Tuning a minibinder against a YqcC family protein

The starting design is a helical minibinder of 77 residues: SELSEEEYEELEEKYEKKIEKIIEDLKSGKITKEEAKRLLAEVAKDASKYFEGGDPSFYAGLIVSRPLIPLIKLLAQ

It sits against a YqcC family protein from Pseudomonadota: MRHREEIILQITDAIEGELRRLELWELHTPAPEALLSEQPFCFDTLTFTQWLQWIFLVRVRKTITNGLPLPTRSDIHPLAEHVFADLDFDSAALLKSIKRFDRAISQSPDDTGSP

Folding the sequences together gives this model.
Amino acid sequence: MRHREEIILQITDAIEGELRRLELWELHTPAPEALLSEQPFCFDTLTFTQWLQWIFLVRVRKTITNGLPLPTRSDIHPLAEHVFADLDFDSAALLKSIKRFDRAISQSPDDTGSP
Amino acid sequence: SELSEEEYEELEEKYEKKIEKIIEDLKSGKITKEEAKRLLAEVAKDASKYFEGGDPSFYAGLIVSRPLIPLIKLLAQ
Repeated sequence: MRHREEIILQITDAIEGELRRLELWELHTPAPEALLSEQPFCFDTLTFTQWLQWIFLVRVRKTITNGLPLPTRSDIHPLAEHVFADLDFDSAALLKSIKRFDRAISQSPDDTGSP
Repeated sequence: SELSEEEYEELEEKYEKKIEKIIEDLKSGKITKEEAKRLLAEVAKDASKYFEGGDPSFYAGLIVSRPLIPLIKLLAQ
């Protein structure tokens, strides 16, 4: 449990690091109403990288620090790959980190799985 | 913890079908973009009820990311 959470936190740090390297990390929070969207990914009010910074990373880190259960399934990489394909920036490392997140959520930290 | 892999797959199929219906109705002109957005929010809220905190903007994508792609593209145009 603590080991899986540590790995997931390291992945969130990698995602943040890529957002900063790509100059996508924002210094100022979006308007409060933009953060209250009920749409998946806040697609009507936020870009996908804004959703990563202000919703996704915030919720994952808060869930872990509050000792709450994380979801056991995650599949955000397909949308990230689709969105980034149309954008002109070096997204390979960010996509890799997002895929690592999906895999880490779907695997128990103590589960060695297949040989 | 609360959902088995089998239950997760059943929810994914359920929500995938709902999202595909919204796409079909939007493309055929049976509903407007505004109505499609409202229906999608209802799907997201329903999906999020299986998780503590219940945040639709975070949890819905964790379950149904792939079928959302074509719908989000239509709504963002």

Binder helices 2 and 4 cover a target loop bearing P40, F41 and F43. Helix 3 lies against target F56, V60 and P71, while helix 1 pairs two glutamates with target R73. All structures and binding effects here are computed, not measured.

What does S1A+L40P+I72F do, given that binder S1 has no steady contact, L40 rests on target P40 and F43, and I72 also meets F43? The mutant ranks lower. The new proline keeps both partners and F72 adds target L79, so contacts do not explain the loss. Proline may strain helix 2.

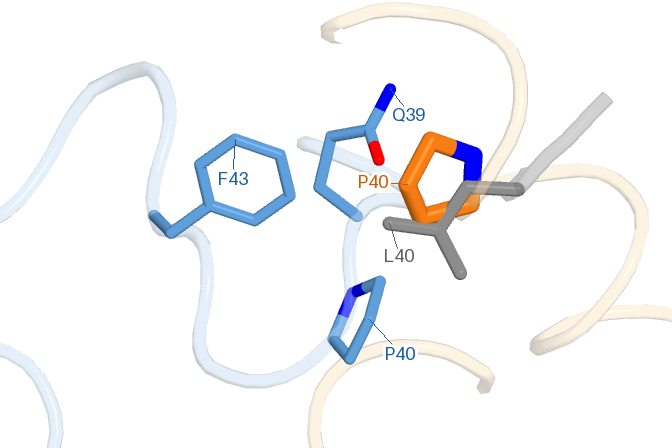
L40P beside target Q39, P40 and F43, with the old side chain gray, the new one orange and target residues blue. Only one of the repeated predictions is pictured each time, with dashes for its possible hydrogen bonds; some don't hold up in repeat predictions, and the text doesn't count them.

Binder A44 touches target P40, and G61 grazes target F41, D75 and I76. How does S1M+A44G+G61I fare? The modelled interface deteriorates. I61 packs against target P40 and F41, but G44 loses its contact and M1 makes none. Glycine may loosen helix 2, or isoleucine may crowd its site.

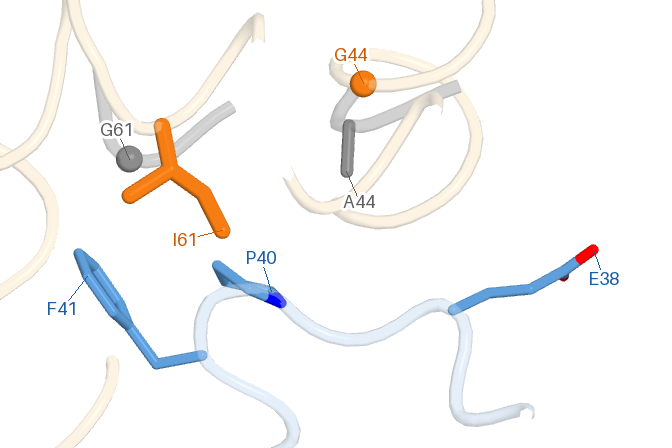
G61I and A44G near target E38, P40 and F41.

What about K45R+S57N+L62F, where binder K45 pairs with target E38, the S57 backbone bonds to target F41 and W51, and L62 meets target P71, S74 and D75? This mutant is predicted to bind better and becomes the parent sequence. R45 keeps the salt bridge. N57 adds hydrogen bonds to the target backbone at L35 and S37 and touches C42, while F62 trades the D75 bond for packing against target I76 and F101. Either gain could be responsible.

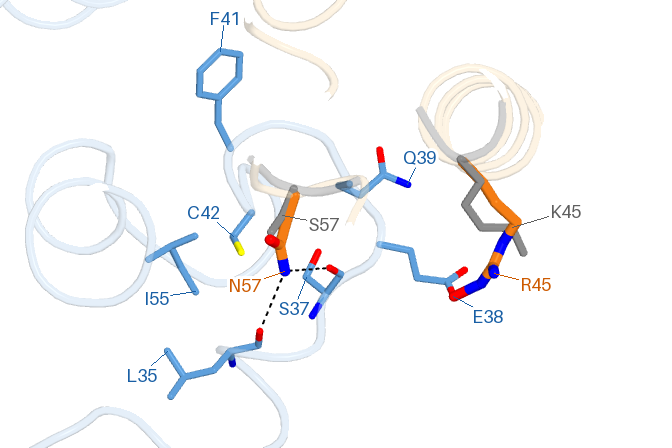
S57N and K45R with target L35, S37, E38, F41 and C42.

Does R45K+E52F matter, with binder R45 bridging to target E38 and E52 just brushing target L68? The ranking is essentially unchanged, so the parent sequence stays. Lysine keeps the bridge, suggesting either positive residue serves, and F52 settles on target L68 without evident benefit.

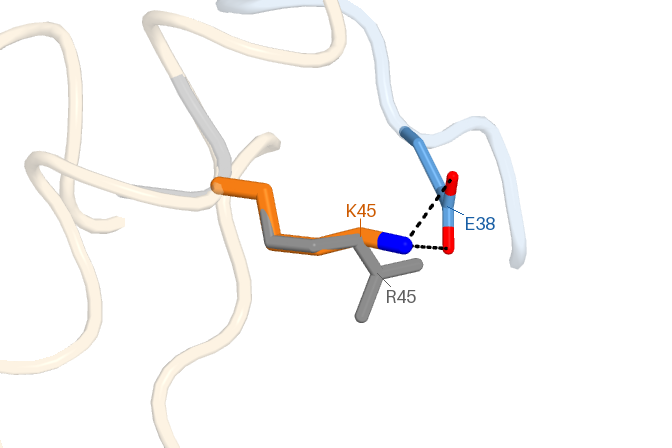
R45K opposite target E38.

Binder A41 skims target E38 and Q39, R45 pairs with E38, and F62 reaches target I76 and F101. What follows from A41N+R45Y+F62M? It is expected to reduce affinity. N41 bonds to the backbone of target E38, but Y45 loses the salt bridge and M62 no longer reaches I76 or F101. Both losses plausibly contribute.

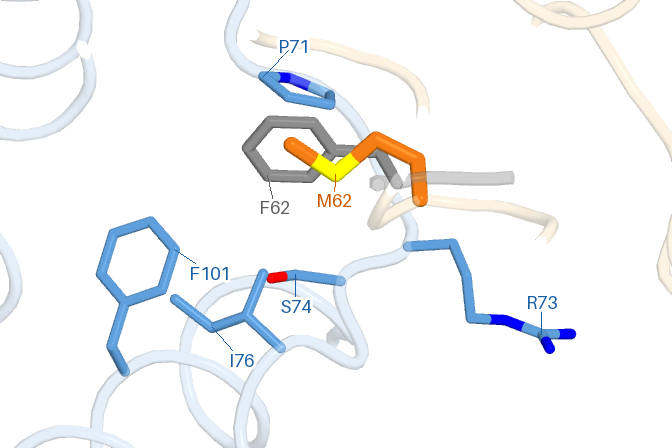
F62M among target P71, R73, S74, I76 and F101.

And F58L+A76K, when binder F58 lies across target I55, F56, R59 and V60 and A76 has no steady partner? The modelled interface improves, and both substitutions are carried forward. L58 retains target F56 and R59, K76 lies against target F43, and binder K37 gains a salt bridge to target D44. The added loop contacts may explain the gain, though neither substitution is isolated.

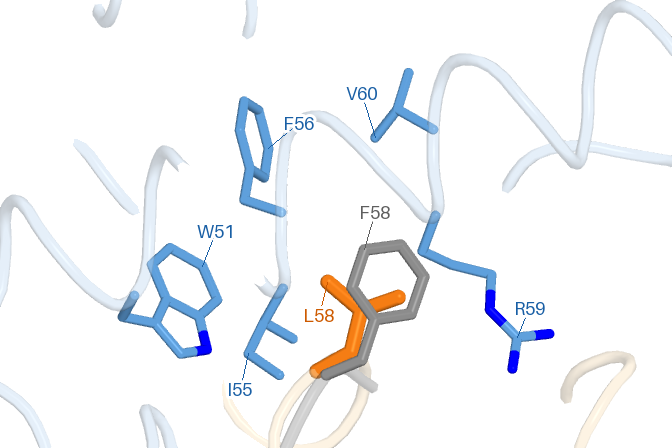
F58L facing target I55, F56, R59 and V60.

Binder Y8 hydrogen-bonds to target T72, E52 touches target L68, and A60 barely reaches target P40. Where does Y8F+E52N+A60Y land? It ranks lower than the parent sequence. F8 keeps only target R73, N52 loses contact, and Y60 lodges among target F56, V60, P71 and F101. The backbone bond from binder N57 to target F41 disappears, suggesting that accommodating tyrosine shifts the binder.

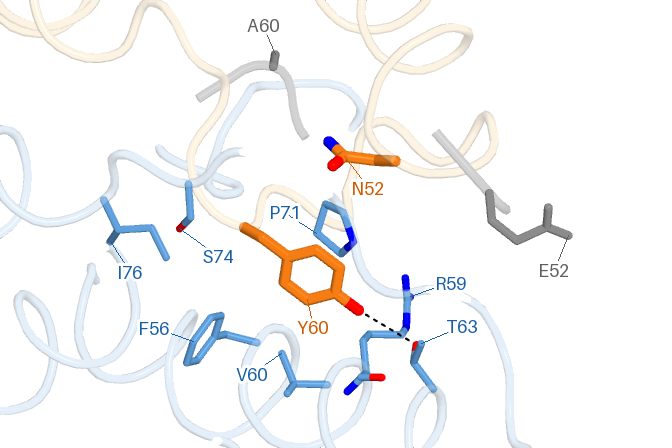
A60Y and E52N near target F56, V60, P71 and S74, with the old binder laid onto the new pose.

Binder I72 sits against target F43, so what does I72E do? The mutant is predicted to bind worse. Glutamate still touches the ring, but binder K76 leaves it and binder K37 loses its bridge to target D44. A negative charge probably suits neither the aromatic surface nor its acidic neighbour.

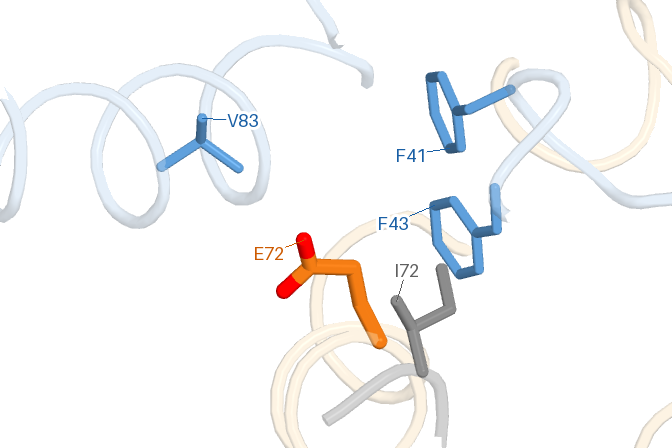
I72E with target F41, F43 and V83.

How about E5A+F51S+P56N, replacing binder residues that meet target R73, P71 and E38 respectively? Here the modelled interface deteriorates. All those contacts vanish, and binder N57 loses its hold on target L35, F41 and C42. Proline may have kept the binder loop in shape, although the blame cannot be divided.

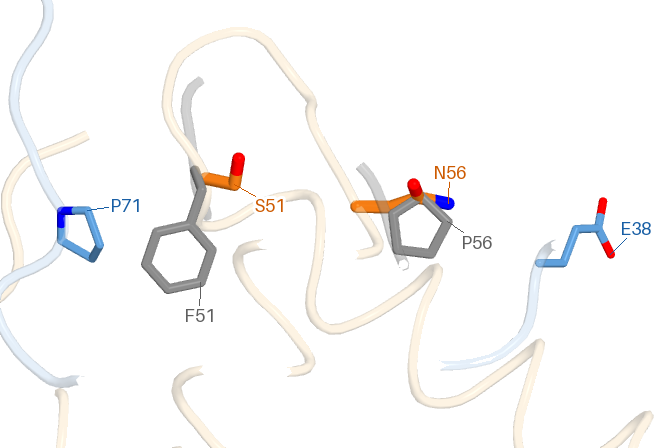
P56N and F51S with target E38 and P71.

What happens with L68A, where the binder's leucine covers target P40 and F41? The substitution is expected to reduce affinity. Alanine reaches neither residue, so this nonpolar patch likely needs the longer side chain.

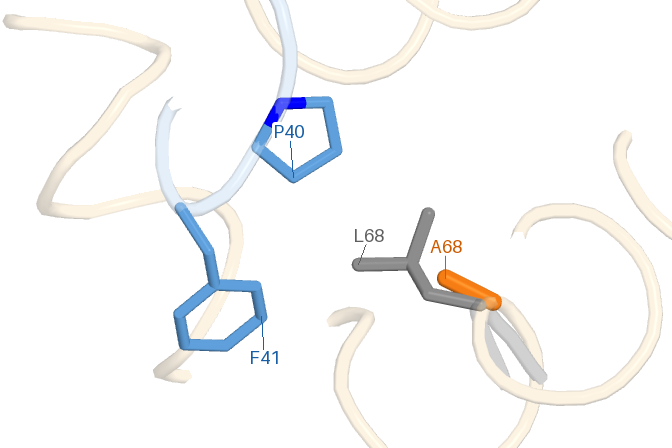
L68A beside target P40 and F41.

Binder Y8 bonds to target T72 and leans on target R73. Does Y8I alone make a difference? It ranks about level and is not kept. Isoleucine holds only R73, which suggests the tyrosine's hydrogen bonds are dispensable.

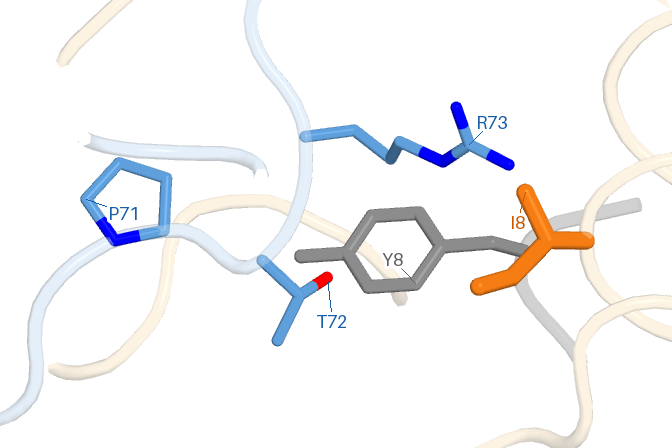
Y8I near target P71, T72 and R73.

Binder E5 and D55 form salt bridges with target R73 and R59, and L58 touches target F56 and R59. What comes of E5Q+D55Q+L58F? Predicted binding hardly moves, and the parent sequence stands. The glutamines keep their partners without charge pairing, while F58 adds target I55 and V60. Each change may be tolerated, or their effects may cancel.

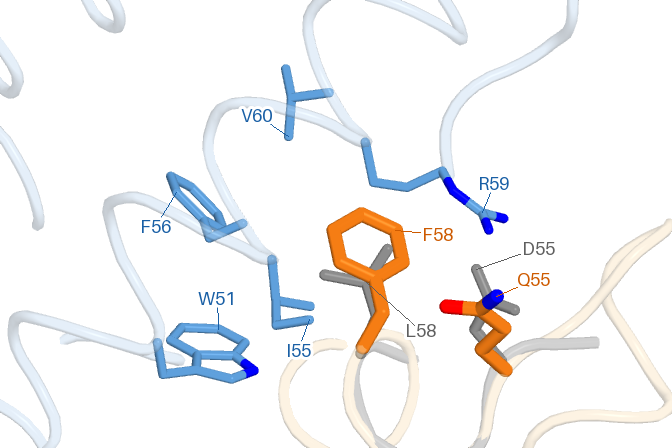
L58F and D55Q with target I55, F56, R59 and V60.

Near the binder's N terminus, E2 touches target P69. What is the effect of E2Q? The modelled interface is about as good as before, and the substitution is left behind. Q2 bonds to the backbone of target L70 and touches target T72, apparently an even exchange.

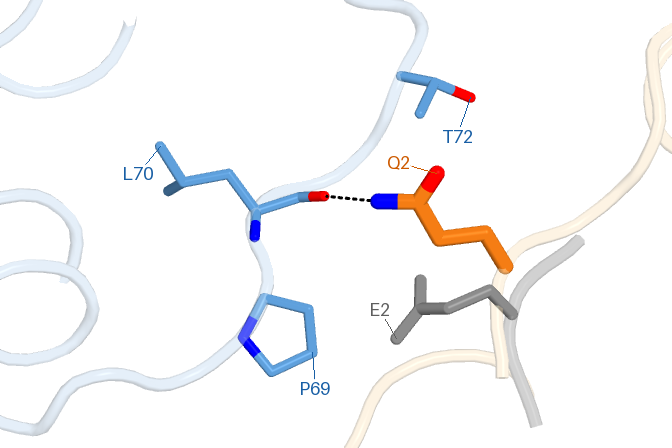
E2Q alongside target P69, L70 and T72.

Binder A60 only grazes target P40, so how does A60F fare? This mutant ranks higher and becomes the parent sequence. F60 now packs against that proline, although binder R66 loses a salt bridge to target D75. Aromatic rings sit well against proline, which probably accounts for the gain.

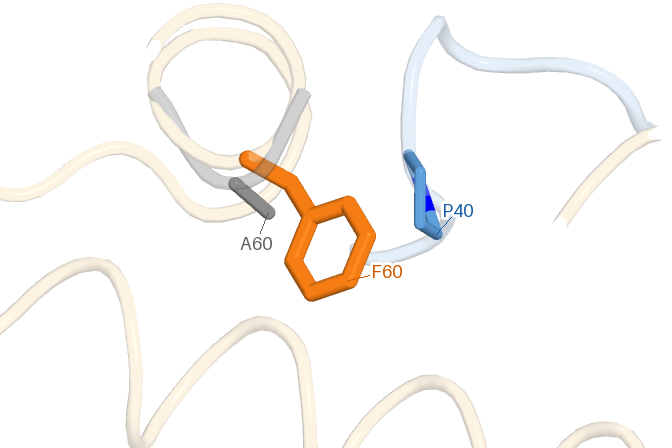
A60F next to target P40.

What does E2Q+R45E+S65G bring, when binder E2 touches target T72, R45 pairs with target E38, and S65 meets target F41 and bonds to the backbone of D75 and L79? It is predicted to bind worse. Q2 moves to target P69 and L70, E45 loses the bridge, and G65 keeps only a backbone bond to D75. Since E2Q alone was neutral, repulsion from E38 or the missing serine hydroxyl is the likelier cause.

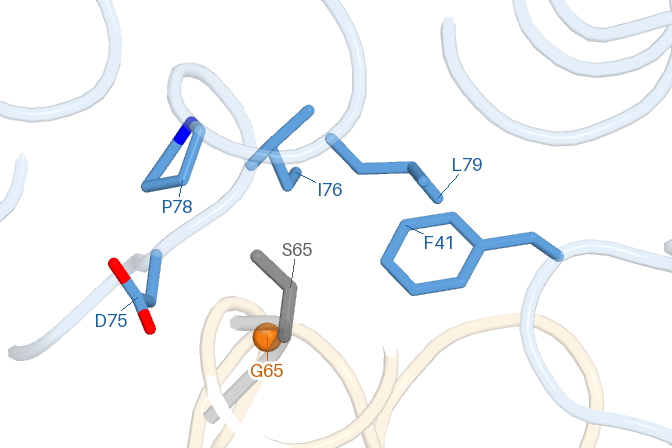
S65G among target F41, D75, P78 and L79.

Binder L58 rests on target I55, F56 and R59, and F60 on target P40. What results from L58H+F60Y? The modelled interface deteriorates sharply. H58 scarcely contacts its patch, Y60 leaves P40 for target F56, V60, P71 and I76, and binder N57 again loses its backbone bond to target F41. Tyrosine may displace the binder, with the more polar histidine compounding the damage.

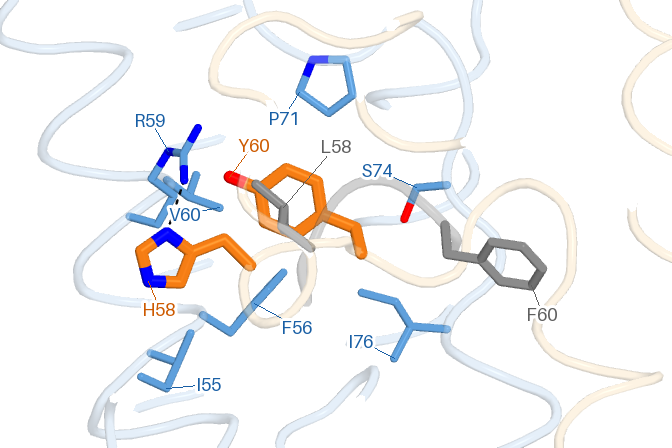
F60Y and L58H near target F56, R59, V60 and P71, with the old binder laid onto the new pose.

The best design carries K45R+S57N+F58L+A60F+L62F+A76K and ranks far higher than the start: SELSEEEYEELEEKYEKKIEKIIEDLKSGKITKEEAKRLLAEVARDASKYFEGGDPNLYFGFIVSRPLIPLIKLLKQ

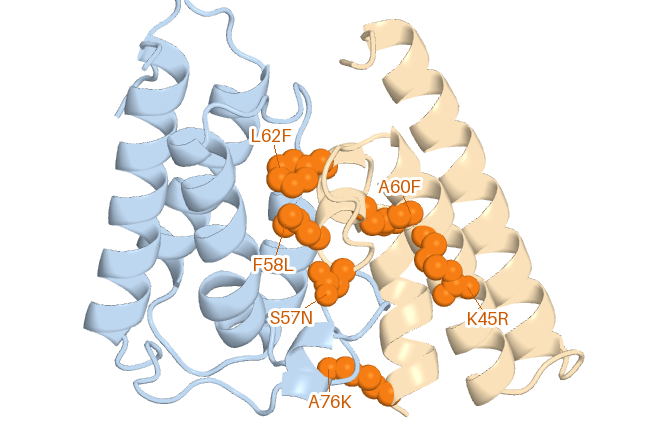
The final complex, with the target pale blue, the binder pale orange and side chains that differ from the start as orange spheres.

The predictions favor nonpolar cover over the target's P40, F41 and F43. The clearest evidence is for phenylalanine at binder position 60, leucine at 68 and isoleucine at 72, with binder L40, A44, L75 and K76 completing the cover. On evidence from combined substitutions, they also favor binder N57 bonding to that loop's backbone, leucine or phenylalanine at 58 against target F56, phenylalanine at 62 reaching target F101, serine at 65 bonding to the target backbone, and a positive residue at 45 facing target E38. Binder positions 2 and 8 look more forgiving.

They disfavor an acid at binder position 72 and shortening 68 to alanine. Less certainly, they argue against tyrosine at 60, histidine at 58, proline or glycine in helix 2, and stripping the binder loop of F51 and P56.